User: The target is an ACT domain-containing protein from Acidobacteriota, possibly just one domain of it. What site does this 77-residue minibinder cover?

Target: MRDVSIELKPHPGELARVTSILAQHHVTLRAGTALVVGGRIVARFVPSNIEAARRALDSASVRFEEGEIVPVLLESRAGEMAMLSTRLAEGGVNVRAIYLTGTAGPLLELAVVPDNVQKARRVLEHAAV

Starting binder: MKITPEKFAKMVDKGAEILEDHKDKFALQISVIFNSEDEAGLLFILDPKDKKNEKFKKLQKKLKKLLKESFEIILNS

In silico complex, binder last:
Amino acid sequence: MRDVSIELKPHPGELARVTSILAQHHVTLRAGTALVVGGRIVARFVPSNIEAARRALDSASVRFEEGEIVPVLLESRAGEMAMLSTRLAEGGVNVRAIYLTGTAGPLLELAVVPDNVQKARRVLEHAAV
Amino acid sequence: MKITPEKFAKMVDKGAEILEDHKDKFALQISVIFNSEDEAGLLFILDPKDKKNEKFKKLQKKLKKLLKESFEIILNS
């Protein structure tokens, strides 16, 4: 499972332009996240078809990067994200993003987008429910 | 009742507008699930080193209105 990452200028409507491009090319999205920090917006989307998303963004000359997702199940209480982040950091895993991709009953399904996928899978192999 | 990608983009722009006066002190992460019968999302306000708790709570309350399902705050030290 992969996502696309797009850095946006801090102007209203820039993210809507990207979502419109994806919609015009019939790219179905499962999930999305946006990080608003220091006047910047970094958006990530999980498309159902990564190749369709590549074609759509390329055809509109939108710069993007791809990431590989490691899925994780967590309880939806305070501190769970911090514990996950600490576990990854102690395992030497650099994480580009963590965000919601679904639910499984009372659990949250999260995307972890690491720099090193194999290392992340090893550190997290006992974190799944 | 679904959160569409278009609604998500509007939520992000609204969140950025609310954060404008605090952009050097706080970060915001909005995460949503698309094509779901349920409206589901997470909202994180990150305040790595700012102890302005009253402004933080007021900002949190405004941003909770963007998401009806869940809201979670992660503070890094």

Reply: Binder strand 1 pairs with the target strand running from R30 to V36, while binder helix 1 lies against a largely hydrophobic patch that includes target L15, A34, I41 and F45. Target L100 to G102 offer a neighboring surface. All structures and outcomes here come from computation, with nothing measured experimentally. Each candidate is compared with the template, the best design so far.

User: What does I30->W + F34->D do?

Reply: Binder I30, in strand 1, hydrogen-bonds through its backbone to target T33 and A34. Binder F34, in the following loop, rests against target L29 to G32 and F45, and shares a backbone hydrogen bond with R30. The pair is strongly disfavored by the calculation, and no reliable binding pose emerges. Putting a charge on a hydrophobic patch is a likely cause, though the bulky tryptophan may contribute.

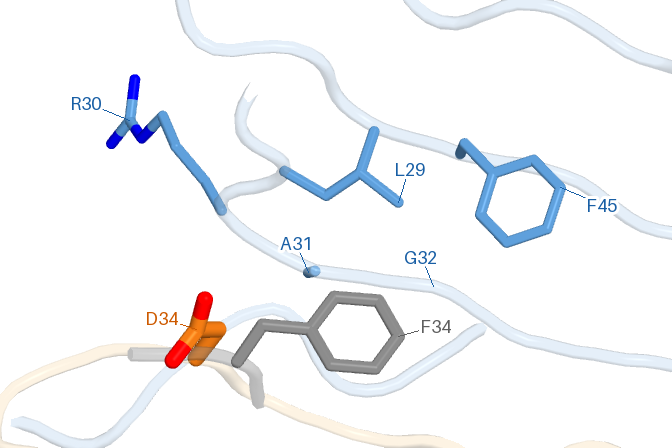
Binder F34->D, with the old side chain gray, the new one orange, and target L29 to G32 and F45 blue. The close-ups each come from a single predicted structure, whose polar contacts are dashed; the description keeps to bonds found in a majority of the models.

User: And I33->P + E39->F?

Reply: Binder I33, in strand 1, lies against target L100, T101 and G102, while loop residue E39 has no consistent contact. This is a predicted gain, and it becomes the template. P33 keeps the same partners and F39 grazes target L100. Binder K23 and A40 now meet target G38 and L100 respectively, although binder Q29 loses its hydrogen bond to target T33. Proline may stiffen the strand's end, and phenylalanine may suit a leucine neighbor better than glutamate does, but their effects cannot be separated.

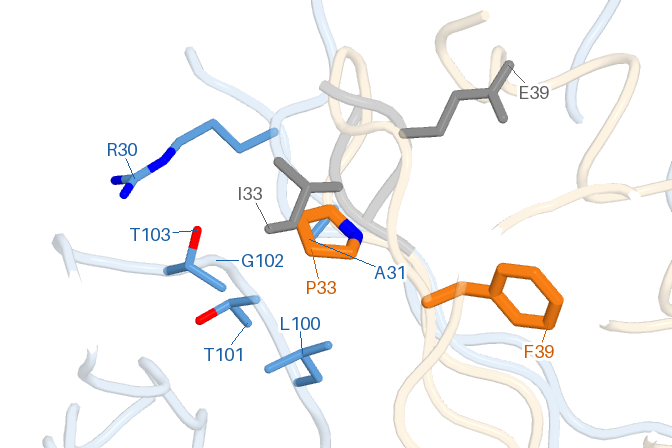
Binder I33->P + E39->F beside target R30, A31 and L100 to T103.

User: How about A9->Y + F34->I?

Reply: Binder A9, in helix 1, touches target L15 and A16, and binder F34 covers the patch around target F45. The result is a large predicted loss, with no dependable pose. Tyrosine may be too big for alanine's space, or isoleucine may replace the flat ring poorly.

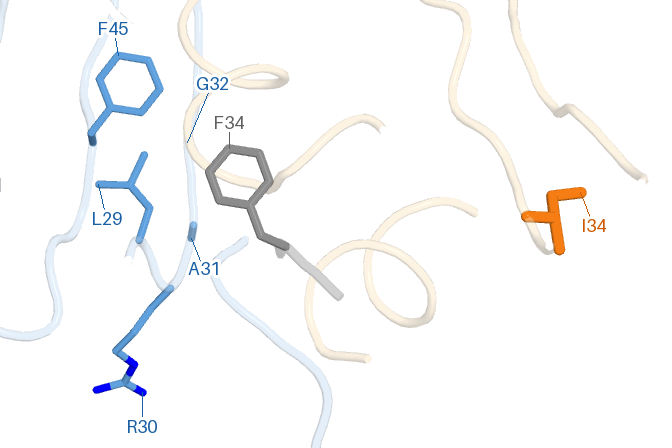
Binder F34->I laid onto the template's pose, near target L29 to G32 and F45.

User: What happens with L28->M + F34->Y?

Reply: Binder L28, in strand 1, pairs its backbone with target V36, as binder F34 does with target R30. This candidate is predicted to be strongly deleterious. Both backbone bonds survive, and binder M28 and D13 add packing against target V36 and P12 respectively, but Y34 lacks the contact with target F45. The hydroxyl may fit that nonpolar spot badly, although methionine could share the blame.

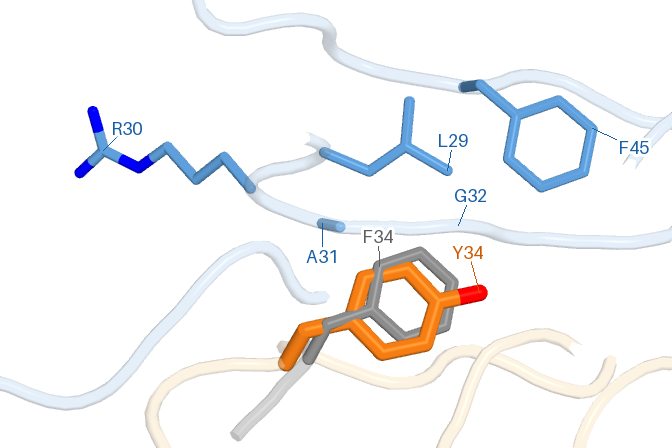
Binder F34->Y with target L29 to G32 and F45.

User: What about L63->Y?

Reply: Binder L63, in helix 2, makes no lasting contact with the target. The mutation is disfavored by the calculation. Y63 also stays off the interface, while binder K23 gains target G39 and binder Q29 regains its bond to target T33. These contacts do not explain the loss; the larger ring may disturb the binder's own packing.

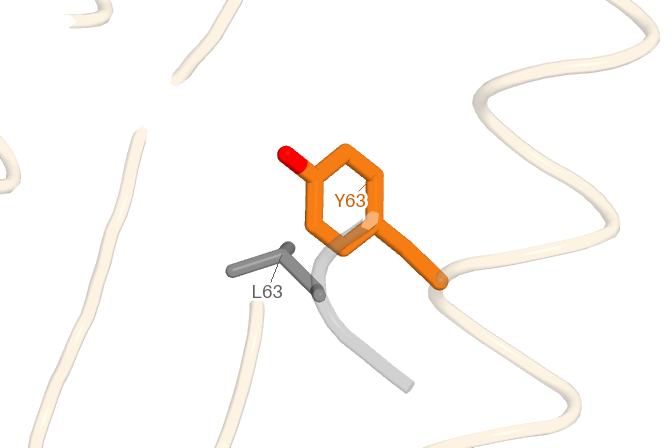
Binder L63->Y, with the template laid onto the new pose and no target residue nearby.

User: And D13->I + K23->T?

Reply: Binder D13, in helix 1, hydrogen-bonds to the backbone of target G13, and binder loop residue K23 leans on target G38. Together the mutations give a predicted loss. I13 only brushes target G13 and A16, while T23 meets target G38 and G39. Binder F8, P33 and A40 lose target L15, T101 and L100 respectively. Isoleucine's side chain cannot hydrogen-bond, which may loosen the helix's placement, though neither mutation is tested alone.

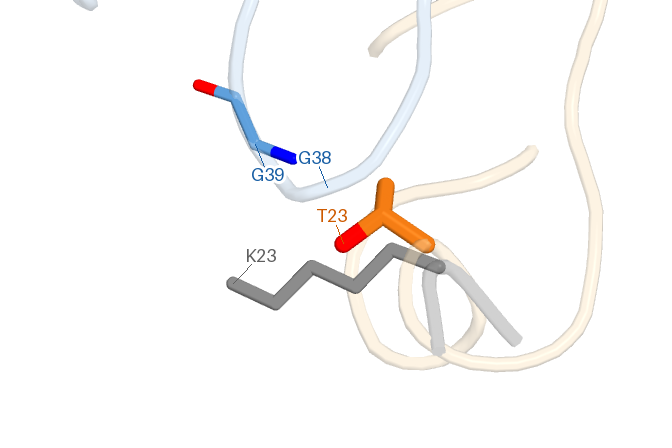
Binder K23->T next to target G38 and G39.

User: What does F8->E do?

Reply: Binder F8 reaches from helix 1 to target L15, G32, T33, A34 and F45. Replacing it is strongly disfavored by the calculation, and the binder can no longer be placed with confidence. Glutamate probably removes central hydrophobic packing and brings a charge that is costly to bury.

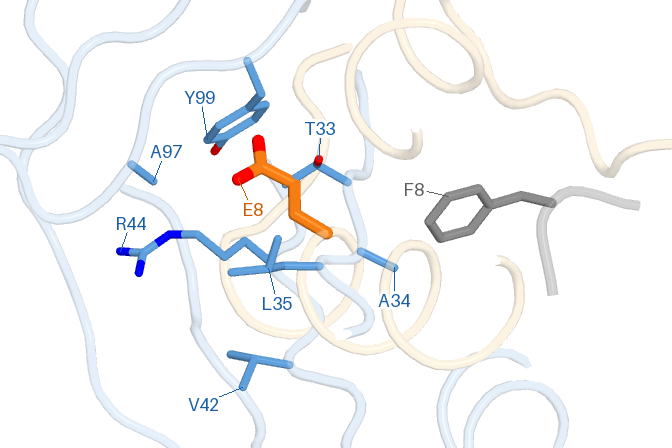
Binder F8->E laid onto the template's pose, with target residues including T33, A34, L35, R44 and Y99.

User: How does K49->L fare?

Reply: Binder K49 sits in a loop with no regular target partner. The mutation is a large predicted gain and joins the template. L49 lightly touches target V37. Binder F39 settles against target L100 as binder S31 and A40 leave it, binder K23 adds target G39, and binder Q29 bonds to target T33 again. Leucine plausibly suits the nearby valine better than lysine does, but so light a touch hardly explains the size of the gain.

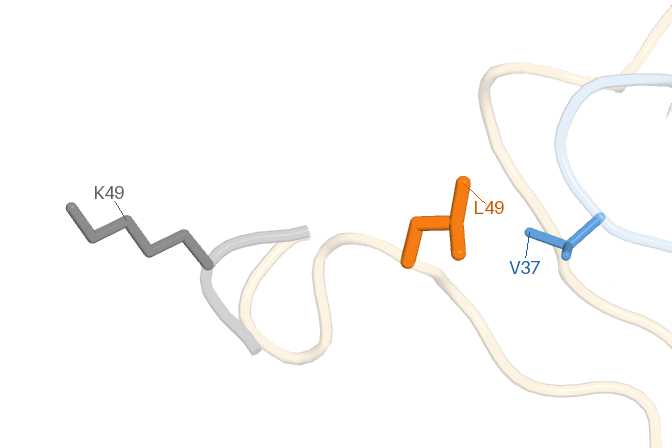
Binder K49->L near target V37, with the template laid onto the new pose.

User: What about D47->P?

Reply: Binder D47, in strand 2, has no persistent target contact. Proline here is predicted to be strongly deleterious. It makes no contact either. Binder K23 gains a backbone hydrogen bond with target G38, and binder S31 and L42 replace L43 against target L100. Proline lacks an amide hydrogen and restricts the backbone, so it may distort this strand.

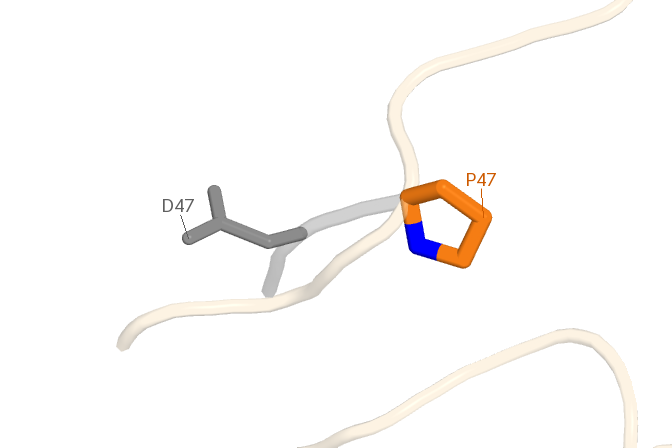
Binder D47->P, with no target residue close enough to draw.

User: And E69->K?

Reply: Binder E69 lies in helix 2, off the interface. The charge reversal brings a large predicted loss. K69 remains off the interface, and binder S31 replaces L43 against target L100. The contacts offer no clear cause, though charge interactions within the binder might suffer.

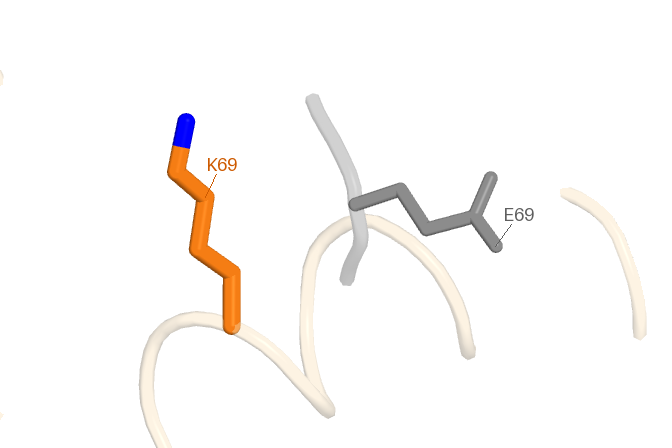
Binder E69->K, with the template laid onto the new pose and no target residue in range.

User: What comes of P5->Q + F8->L?

Reply: In binder helix 1, P5 touches target T19 and L29, and F8 sits among target L15, A34 and F45. The combination is heavily disfavored by the calculation and yields no trustworthy pose. Leucine may underfill the ring's space, while polar glutamine may lose proline's compact fit.

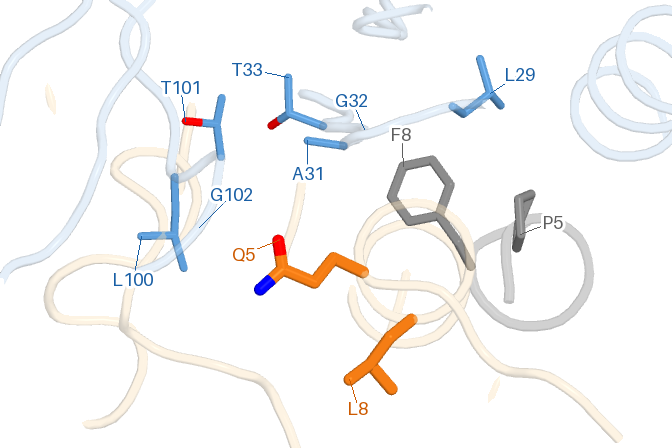
Binder P5->Q + F8->L laid onto the template's pose, with target L29, A31 to T33 and L100 to G102.

User: How about A9->W + S31->T?

Reply: Binder A9 faces target L15 and A16, and binder S31, in strand 1, hydrogen-bonds to target T33. A large predicted loss follows, with the pose left uncertain. Threonine keeps a hydroxyl, so crowding by tryptophan seems likelier, in line with the A9->Y candidate. Neither candidate isolates position 9, however.

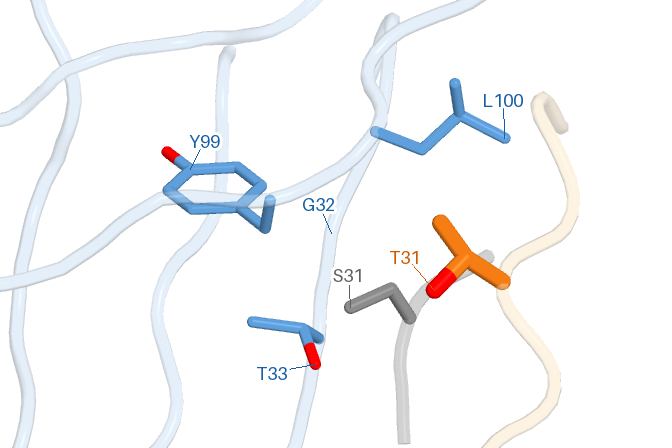
Binder S31->T with target G32, T33, Y99 and L100.

User: What does P48->N do?

Reply: Binder P48, in strand 2, has no stable contact with the target. The mutation is predicted to be highly deleterious, and no convincing complex forms. Contacts cannot account for this; proline's rigidity may help shape the loop carrying binder L49.

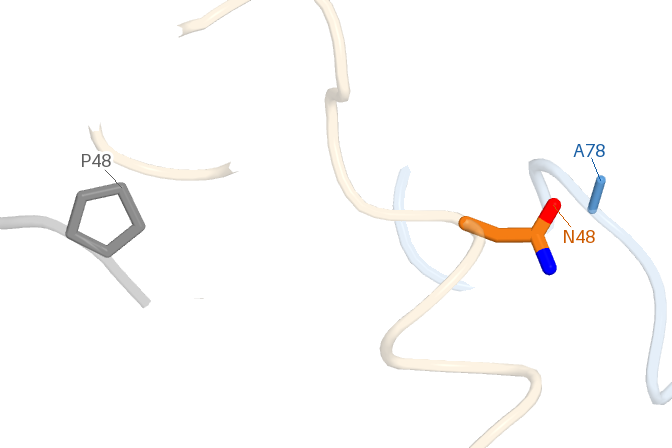
Binder P48->N laid onto the template's pose, with target A78.

User: And A16->V + I45->L?

Reply: Binder A16, in helix 1, just reaches target V36 and I41, while binder I45, in strand 2, has no regular target partner. This candidate is strongly disfavored by the calculation. V16 packs more fully on those residues and L45 stays off the target. Binder L42 gains target L100, but binder V12 loses target I41 and binder K23 loses target G38 and G39. Valine may wedge the helix away, or leucine may alter the binder's core.

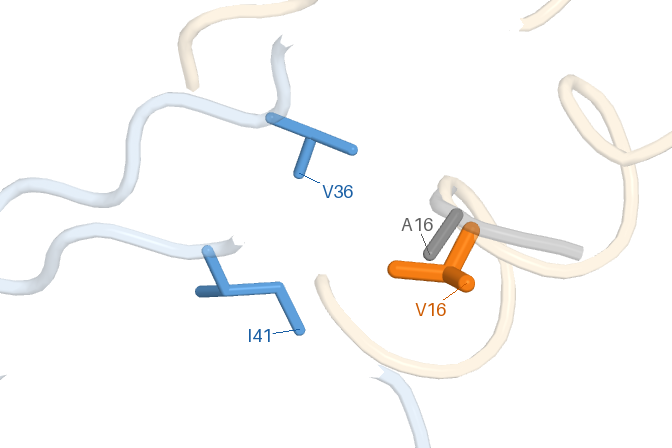
Binder A16->V against target V36 and I41.

User: What about I73->K?

Reply: Binder I73, in helix 2, makes no sustained target contact. The mutation is predicted to be neutral, and the template stays as it is. K73 makes no contact either, and the position is perhaps exposed enough to tolerate a charge.

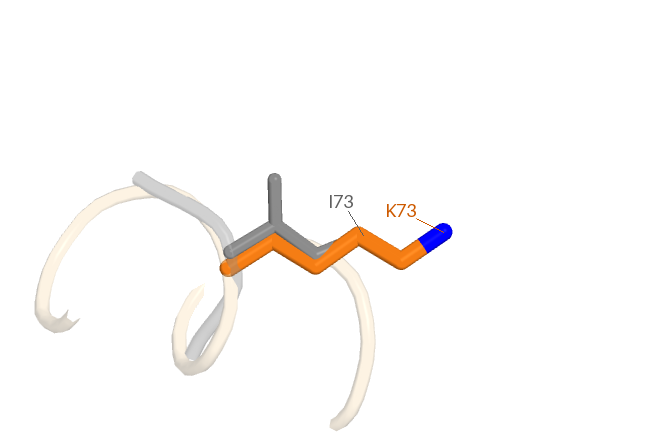
Binder I73->K, with no target residue nearby.

User: How does V12->I + F39->I fare?

Reply: Binder V12, in helix 1, nestles among target L15, A34 and I41, and binder F39 rests on target L100. The pair produces a large predicted loss, without a reliable pose. The added carbon at position 12 may overfill a snug space, or the loop may need its aromatic ring.

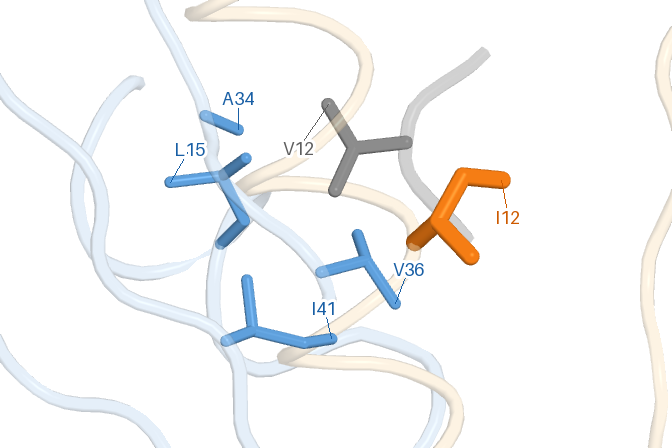
Binder V12->I laid onto the template's pose, among target L15, A34, V36 and I41.

User: Which design is best overall?

Reply: The one carrying I33->P + E39->F + K49->L, a large predicted gain over the start, with a confidently modelled interface.

Its sequence: MKITPEKFAKMVDKGAEILEDHKDKFALQISVPFNSEDFAGLLFILDPLDKKNEKFKKLQKKLKKLLKESFEIILNS

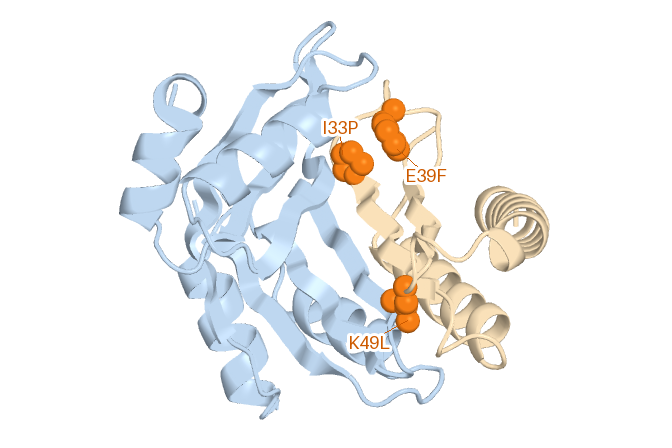
The whole final complex, with the target pale blue, the binder pale orange, and the side chains from I33->P + E39->F + K49->L as orange spheres.

User: What does this target want from a binder?

Reply: The predictions favor a strand that pairs with the target's backbone through binder L28, I30 and V32, extended by F34, with polar Q29 and S31 bonding to target T33. They favor phenylalanine at binder positions 8 and 34 around target F45, compact P5, A9 and V12 along the helix, and a hydrogen-bonding side chain at position 13. Of these, only F8 is mutated alone, so the other preferences are less certain.

At the margins, they favor binder P33 and F39 together against target L100, and hydrophobic L49 near target V37.

They argue against charge or added polarity at the aromatic anchors, and against extra bulk on the helix's contact face. Binder D47, P48, L63 and E69 are best kept despite having no steady target contact, possibly because they support the fold. New contacts alone are a poor guide, since several disfavored candidates gain them.